Engineer: The site on this gammaproteobacterial abortive infection family protein mixes greasy helix surfaces with polar and charged side chains. How does a minibinder cover the first without stranding the second away from water?

The target is MENVTKDPSEAVLAACNILESLCQTYIEDEVPEQMPQKKDIKSVWGVVKEQLGLEPRNLEDNDLKAILGGLSAIVTGIGSLRTHASASHGKGRTRYNLEPRHARLAIHSAHTLVTFIIETWDKRKSTHSSLVR

The starting binder, 94 residues long, is MSRRERLLREVVEAFREALELRRRRGDGSGSLSDFFAAFGSRSLLSSEFQEAMREAVKDMSDEELEEAAKRLFPGHPRKARLFADLFRFFKALA

In silico complex, binder last:
């Protein structure tokens, strides 16, 4: 946990960057025509969530709907932590103190999300890969 | 060569082999979705690979990580950018 302890805001930046990069890569490879004009984390996640069948309307289980709503809130929160950590680097803004445990929460949440996106992507390819002409 | 550099090289070579096998089978001739399928099945799900990745990258500078990604994926700037972000992500996990 050396980097989280040394620079919590850099860890939050890393979490946000991998989520944005993964979502952009998915869109470029699978649905390039749906790439949003603003490629921020919320916008690219919105496209990926739709494309991976993770919208609530595609789920029958209310508990899964609630979990996926939580995933969307985590994506938004990681983006906000990055924005506020960057703004706090301005002069005279010492009130924003990102502790290592907050950075750990962000980075581990991002790891969970990255894993889930990749597993869902891989499952969809396995289900539909047998037929393209 | 330090232990960390050796571990990074081993992890990197495992990824390159997985990609080459997929390319030879016609499954993925450079598609990034094929990169993620190989990565997910061998790196994100395997604690040994993730620990090796974290150990390899934890003391590398961001400039060194970016150079490593470019060397892994010559002629593929999008892949190189993604893997530089991935290496920095694992550095933050370390």
């Amino acid at each position: 946990m050396e980097n989280v302890t040394k620079d919590p805001s850099e860890a939050v930046l890393a979490a946000c960057n991998i989520l944005e990069s993964l979502c952009q890569t998915y869109i470029e490879d699978e649905v390039p025509e749906q790439m949003p004009q603003k490629k921020d984390i919320k916008s690219v996640w919105g496209v990926v969530k739709e494309q991976l069948g993770l919208e609530p309307r595609n789920l029958e289980d209310n508990d899964l709907k609630a979990i996926l709503g939580g995933l969307s809130a985590i994506v938004t929160g990681i983006g906000s932590l990055r924005t506020h950590a960057s703004a706090s680097h301005g002069k005279g803004r010492t009130r924003y103190n990102l502790e290592p445990r907050h950075a750990r929460l962000a980075i581990h949440s991002a790891h969970t999300l990255v894993t889930f996106i990749i597993e869902t992507w891989d499952k969809r390819k396995s289900t539909h890969s047998s037929l393209v002409r | 060569m330090s232990r960390r550099e050796r571990l990074l090289r081993e992890v990197v070579e495992a990824f390159r082999e997985a990609l080459e096998l997929r390319r030879r089978r016609g499954d993925g001739s450079g598609s990034l979705s094929d990169f993620f399928a190989a990565f997910g099945s061998r790196s994100l799900l395997s604690s040994e690979f993730q620990e090796a990745m974290r150990e390899a990258v934890k003391d590398m500078s961001d400039e060194e990580l970016e150079e490593a990604a470019k060397r892994l994926f010559p002629g593929h700037p999008r892949k190189a950018r993604l893997f530089a972000d991935l290496f920095r992500f694992f550095k933050a996990l370390a």

Analyst: Mainly with its helices 2 and 5, and our swaps all alter the binder. Every structure and effect here is predicted, with no binding measurements behind it. Each mutant is compared with the template, the best design so far.

Engineer: Would D85Y change how the binder holds the target?

Analyst: Yes, it is predicted to bind more weakly. D85, in helix 5, hydrogen-bonds to target S21, and the mutant has no reliable pose. A ring may be too bulky for that small polar contact.

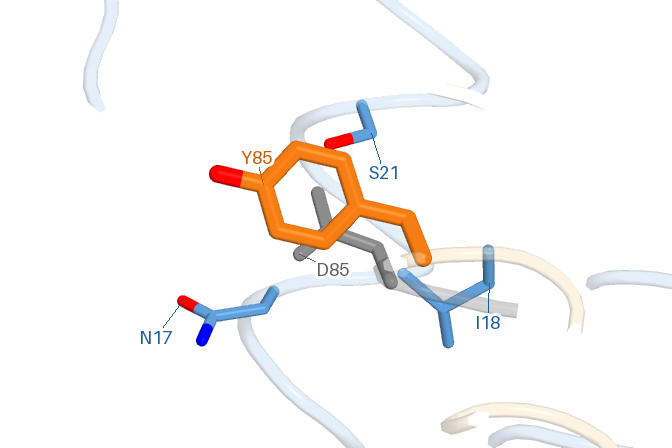
D85Y laid onto the template's pose near target N17, I18 and S21, with the old side chain gray, the new orange and target residues blue. The close-ups each come from a single predicted structure, whose polar contacts are dashed; the text counts only contacts that most of the models share.

Engineer: Suppose I say L45A/L82S/K91L impairs recognition. True?

Analyst: True, as modelled. L45 only grazes the target, L82 rests on target S21, and K91 meets target N3. The mutant's placement is uncertain, and the blame can't be divided.

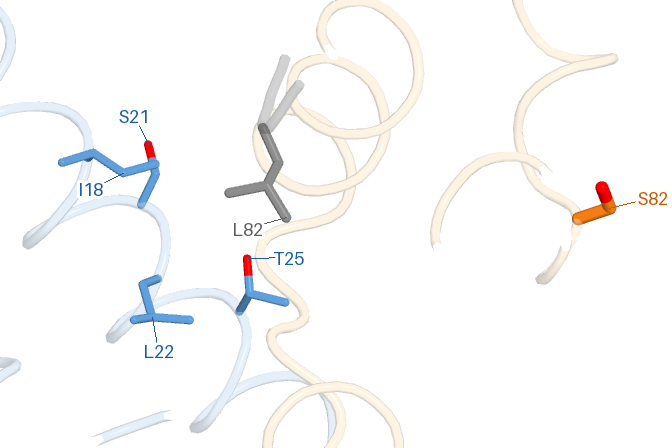
L82S laid onto the template's pose near target I18, S21, L22 and T25.

Engineer: What is the expected outcome of K91F?

Analyst: Probably diminished binding, with no dependable pose. K91 packs on target N3 and shares a backbone hydrogen bond with it. A rigid, nonpolar ring may suit that polar spot poorly.

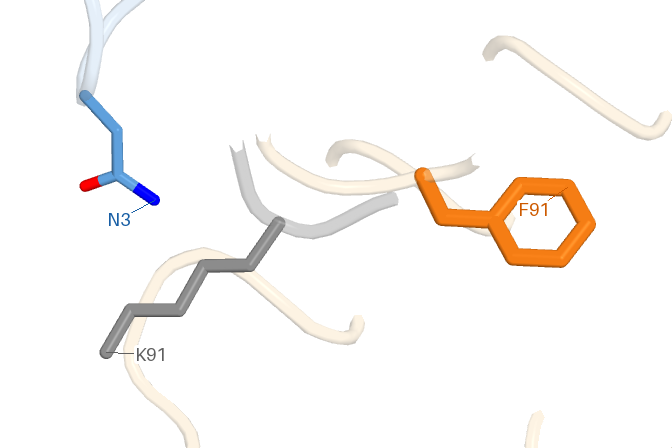
K91F laid onto the template's pose beside target N3.

Engineer: What is the net effect of K91R/L93F/A94L?

Analyst: A predicted loss. These sit at the binder's tail, where L93 lies on target I107 and H111. All three add bulk, so crowding is possible, but the model is too uncertain to show it.

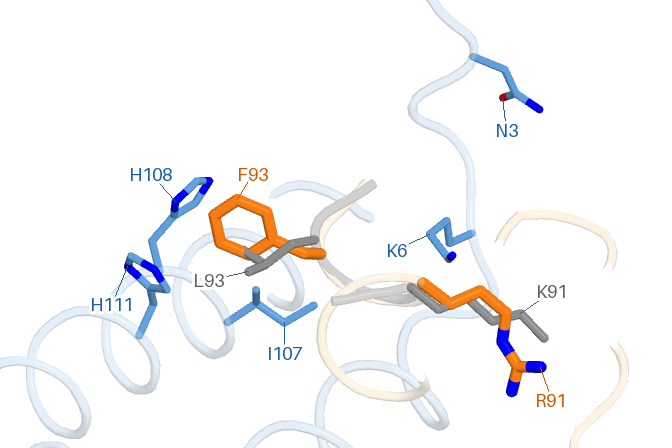
L93F and K91R with target N3, K6, I107, H108 and H111.

Engineer: Is binding preserved in S33N/G40T/F89A?

Analyst: No, it's predicted to fall, and no convincing pose emerges. S33 hydrogen-bonds to target K125, G40 skims target I118, and F89 covers target I18, I107, A110 and H111. Alanine could leave that patch bare, though it isn't tested alone.

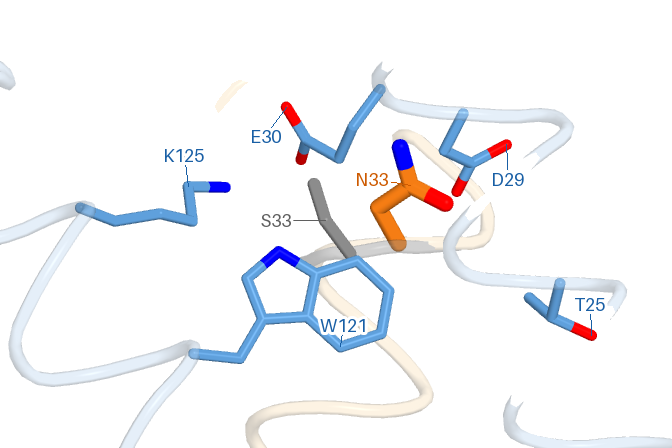
S33N laid onto the template's pose near target T25, D29, E30, W121 and K125.

Engineer: Would A37L/D85S/L93K bind any differently?

Analyst: Yes, more weakly in the prediction, with no trustworthy pose. It adds bulk near target D122, shortens the partner of target S21 and charges the side chain facing target I107. Any could be responsible.

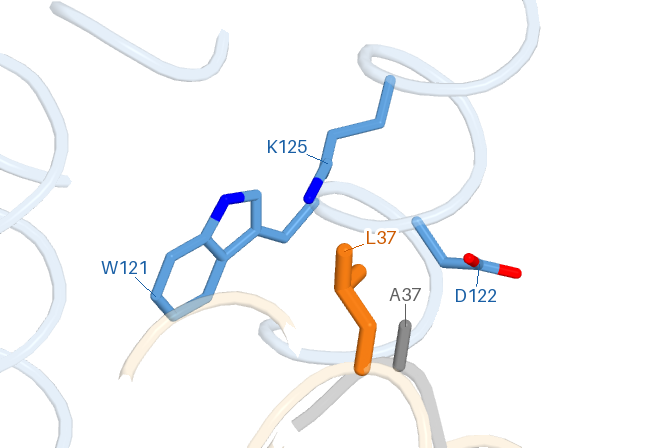
A37L laid onto the template's pose near target W121, D122 and K125.

Engineer: L44D would impair recognition. True?

Analyst: Not true; predicted recognition stays steady. L44, in helix 2, packs on target I118, whereas aspartate makes no lasting contact. Binder S29 gains a hydrogen bond to target K125, which may compensate. The template stays.

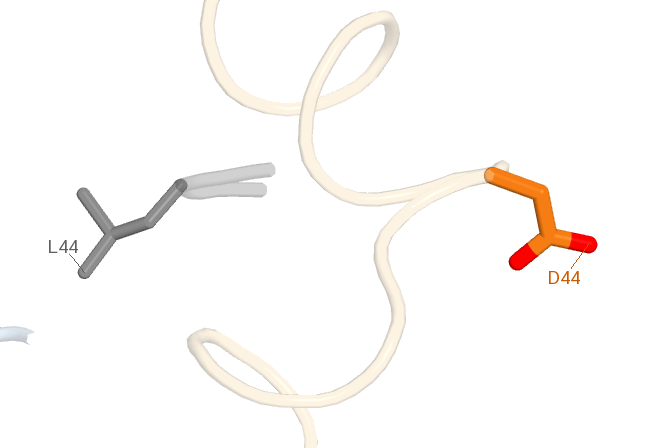
L44D, with the old binder laid onto the new pose and no target residue close enough to draw.

Engineer: What should I expect from D85F?

Analyst: Probably diminished binding, again without a reliable pose. Phenylalanine can't replace the hydrogen bond to target S21. Since tyrosine also loses, the ring itself may be unwelcome.

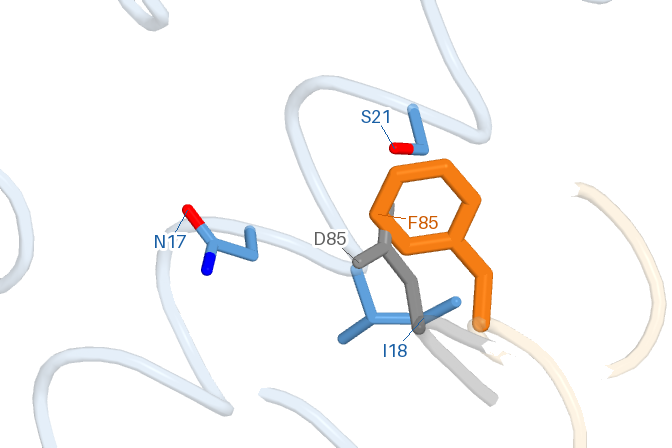
D85F laid onto the template's pose near target N17, I18 and S21.

Engineer: And the net effect of F89L?

Analyst: A predicted gain, making this the template. Leucine keeps target I18, I107 and H111 but releases A110. Binder L82 now reaches target L22 and T25, and binder D85 reaches target N17, although a few contacts go, including binder R78's salt bridge to target D29. The smaller side chain may let helix 5 settle better.

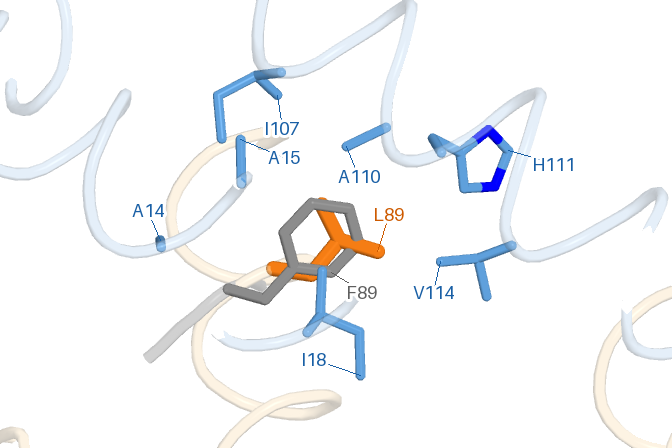
F89L among target A14, A15, I18, I107, A110, H111 and V114.

Engineer: Is binding preserved with A92Y?

Analyst: Preserved and improved, by prediction. Alanine, late in helix 5, touches only target I107, while tyrosine adds N3, E10, A11 and A14. Those small target alanines seem to leave room for a ring. A92Y joins the template.

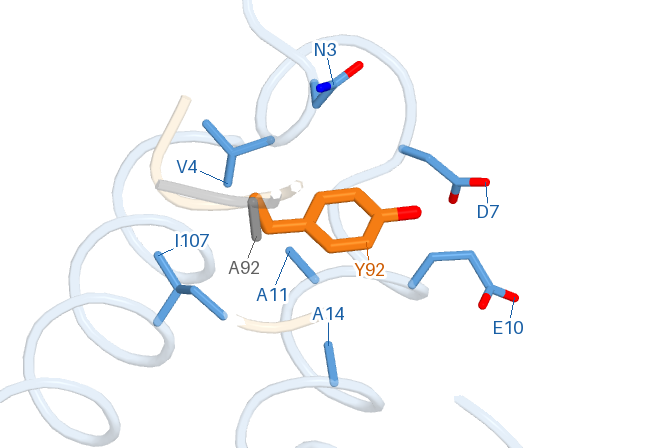
A92Y among target N3, V4, D7, E10, A11, A14 and I107.

Engineer: Would S31R/L86V/L93E make a difference?

Analyst: Yes, far weaker predicted binding, and no credible pose. S31 just brushes target D29, L86 lies on target I18, and L93 covers target I107, H108 and H111. Burying glutamate there could be costly, but the other swaps may contribute.

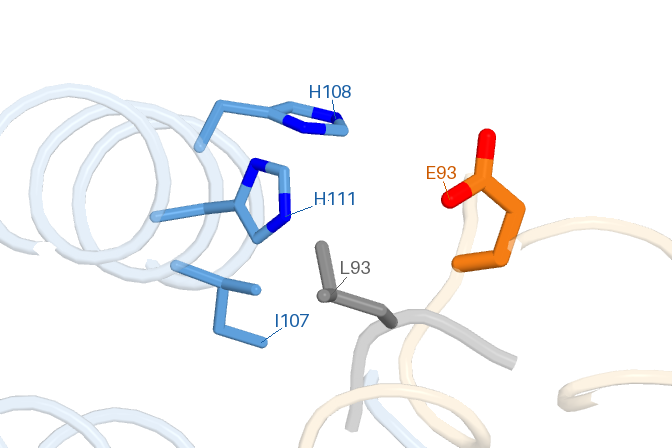
L93E beside target I107, H108 and H111.

Engineer: F36H/D85N/Y92W would impair recognition. True?

Analyst: True, and severely, in the model. F36 packs on target L22, I118 and W121; histidine keeps only W121. N85 still hydrogen-bonds to target S21, while W92 gains target V4 but loses N3 and A14. Lost nonpolar packing at 36 is a plausible cause, though not isolated.

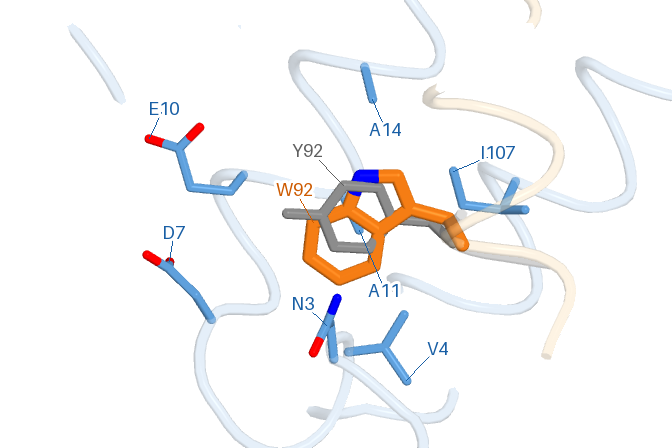
Y92W among target N3, V4, D7, E10, A11, A14 and I107.

Engineer: What is the expected outcome of G40M/K79Y/L93M?

Analyst: Probably improved binding, so all three enter the template. Neither G40 nor K79 has a steady contact. Now M40 packs on target I118, and Y79 lies on target T25 and hydrogen-bonds to D29. M93 keeps leucine's partners. The new contacts may outweigh the backbone hydrogen bonds that binder L32 and S33 lose to target D29.

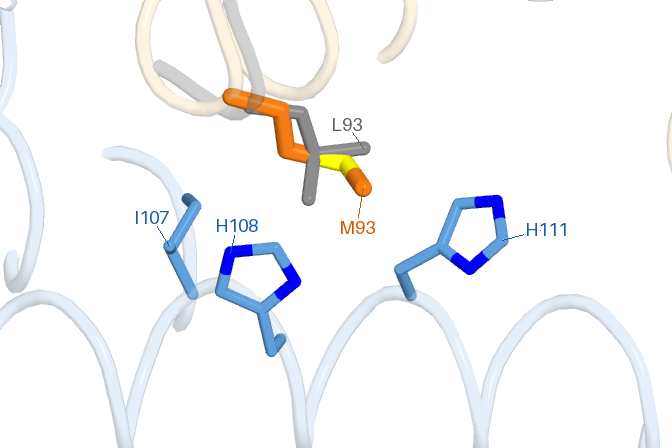
L93M beside target I107, H108 and H111.

Engineer: What is the net effect of S33V/D34A/L44Q?

Analyst: A predicted gain, and the template takes all three. Binder positions 33 and 34 give up a hydrogen bond and a salt bridge to target K125, but V33 packs on target I118, W121, D122 and K125. Where L44 merely rests on target T115, glutamine hydrogen-bonds to both T115 and H111. Helix 2 seems better matched at both spots, though the credit is shared.

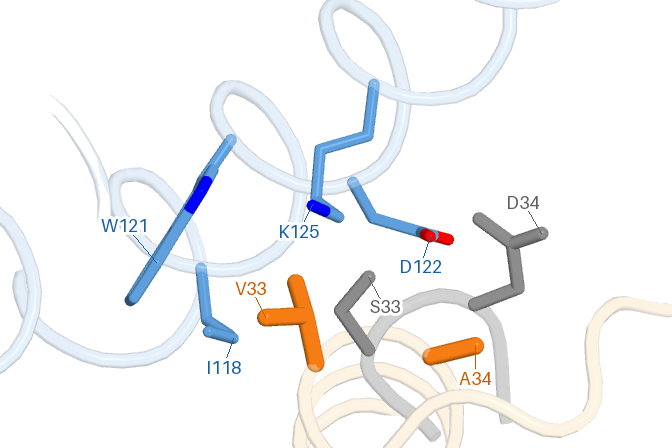
S33V and D34A, with the old binder laid onto the new pose, near target I118, W121, D122 and K125.

Engineer: Is binding preserved in V33I/L82Y/L86F?

Analyst: No, predicted binding drops sharply. I33 loses target I118 and K125, Y82 trades target S21 and T25 for I18 and I118, and F86 presses on target I18. Binder A37 and M40 also lose contacts, so the combined bulk may wedge helix 2 away.

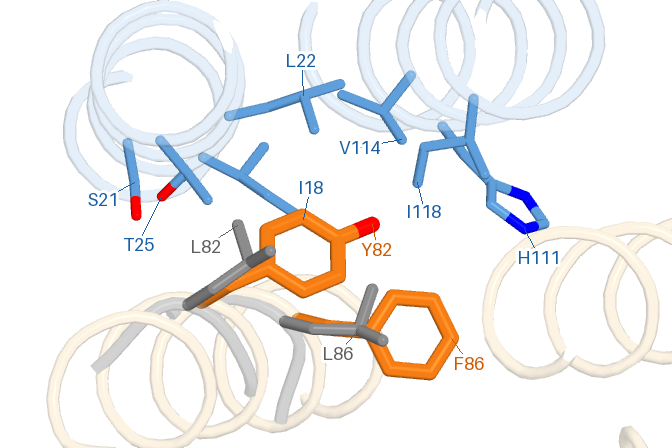
L82Y and L86F among target I18, S21, L22, T25, H111, V114 and I118.

Engineer: Would R25E change binding?

Analyst: No, essentially no change is predicted. Neither side chain at this helix 1 position steadily touches the target, which probably explains why reversing the charge matters little. The template stays.

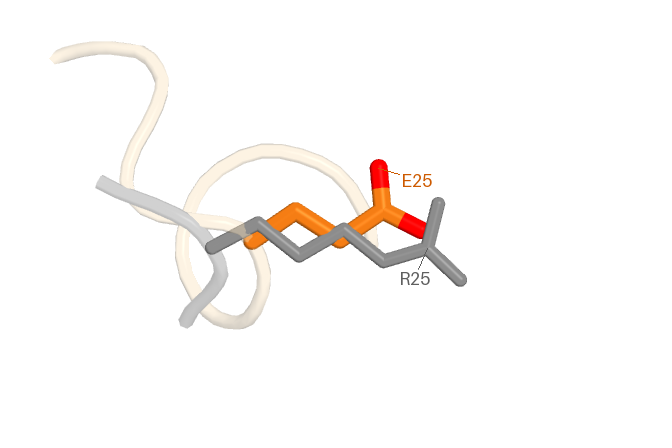
R25E, with no target residue close enough to draw.

Engineer: K58M would impair recognition. True?

Analyst: True, as computed. K58, in helix 3, has a backbone hydrogen bond with target N3, which methionine scarcely touches. Binder A94 also leaves target E2, suggesting that lysine helps steady the target's N-terminus.

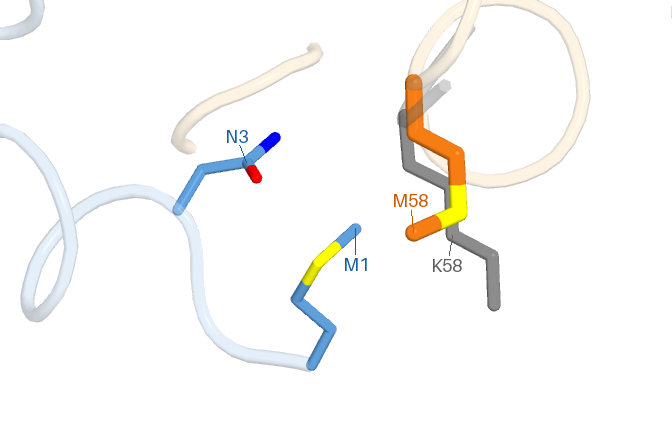
K58M beside target M1 and N3.

Engineer: What should I expect from R88N?

Analyst: Probably diminished binding. R88, in helix 5, only grazes target A14, and asparagine has no steady contact, so local contacts explain little. The effect may be indirect: binder A37 and M40 lose target I118, and binder K58 loses its bond to target N3.

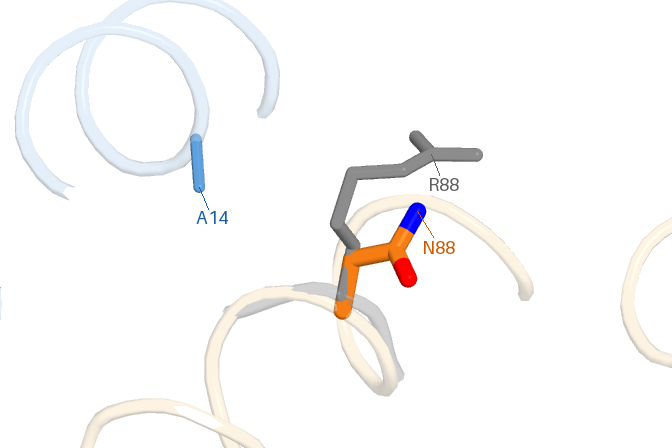
R88N near target A14.

Engineer: What is the net effect of M93L?

Analyst: No net effect is predicted, and the template keeps methionine. Both side chains cover target I107, H108 and H111. That suggests the earlier G40M/K79Y/L93M gain owes more to the other two swaps.

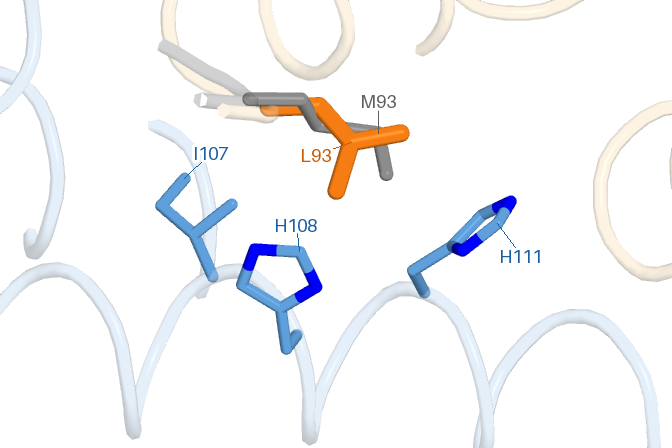
M93L beside target I107, H108 and H111.

Engineer: Which design comes out best overall?

Analyst: The one carrying S33V/D34A/G40M/L44Q/K79Y/F89L/A92Y/L93M. It is predicted to bind far better than the start, with a confidently modelled interface.

Its sequence is MSRRERLLREVVEAFREALELRRRRGDGSGSLVAFFAAFMSRSQLSSEFQEAMREAVKDMSDEELEEAAKRLFPGHPRYARLFADLFRLFKYMA

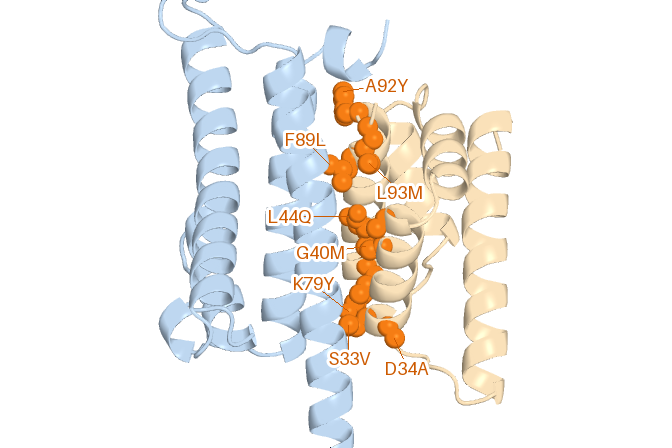
The final complex, with the target pale blue, the binder pale orange and the changed side chains as orange spheres.

Engineer: So what does this target want from a binder?

Analyst: The predictions favor nonpolar packing edged with well-placed polar groups. On binder helix 2, V33, F36, A37 and M40 surround target I118, while Q44 hydrogen-bonds to target H111 and T115. On helix 5, they favor leucine at 89 against target I18 and I107, tyrosine at 92 over target A11 and A14, and then methionine or leucine at 93. Binder L82 covers target L22, D85 hydrogen-bonds to target S21, and R78 and Y79 engage the target's acidic E28 and D29 edge. Binder K58, R88 and K91 seem worth keeping.

They disfavor rings at 85 and phenylalanine at 91. With less certainty, since these swaps come in groups, they also disfavor charge at 93, histidine at 36, and extra bulk at 82 and 86.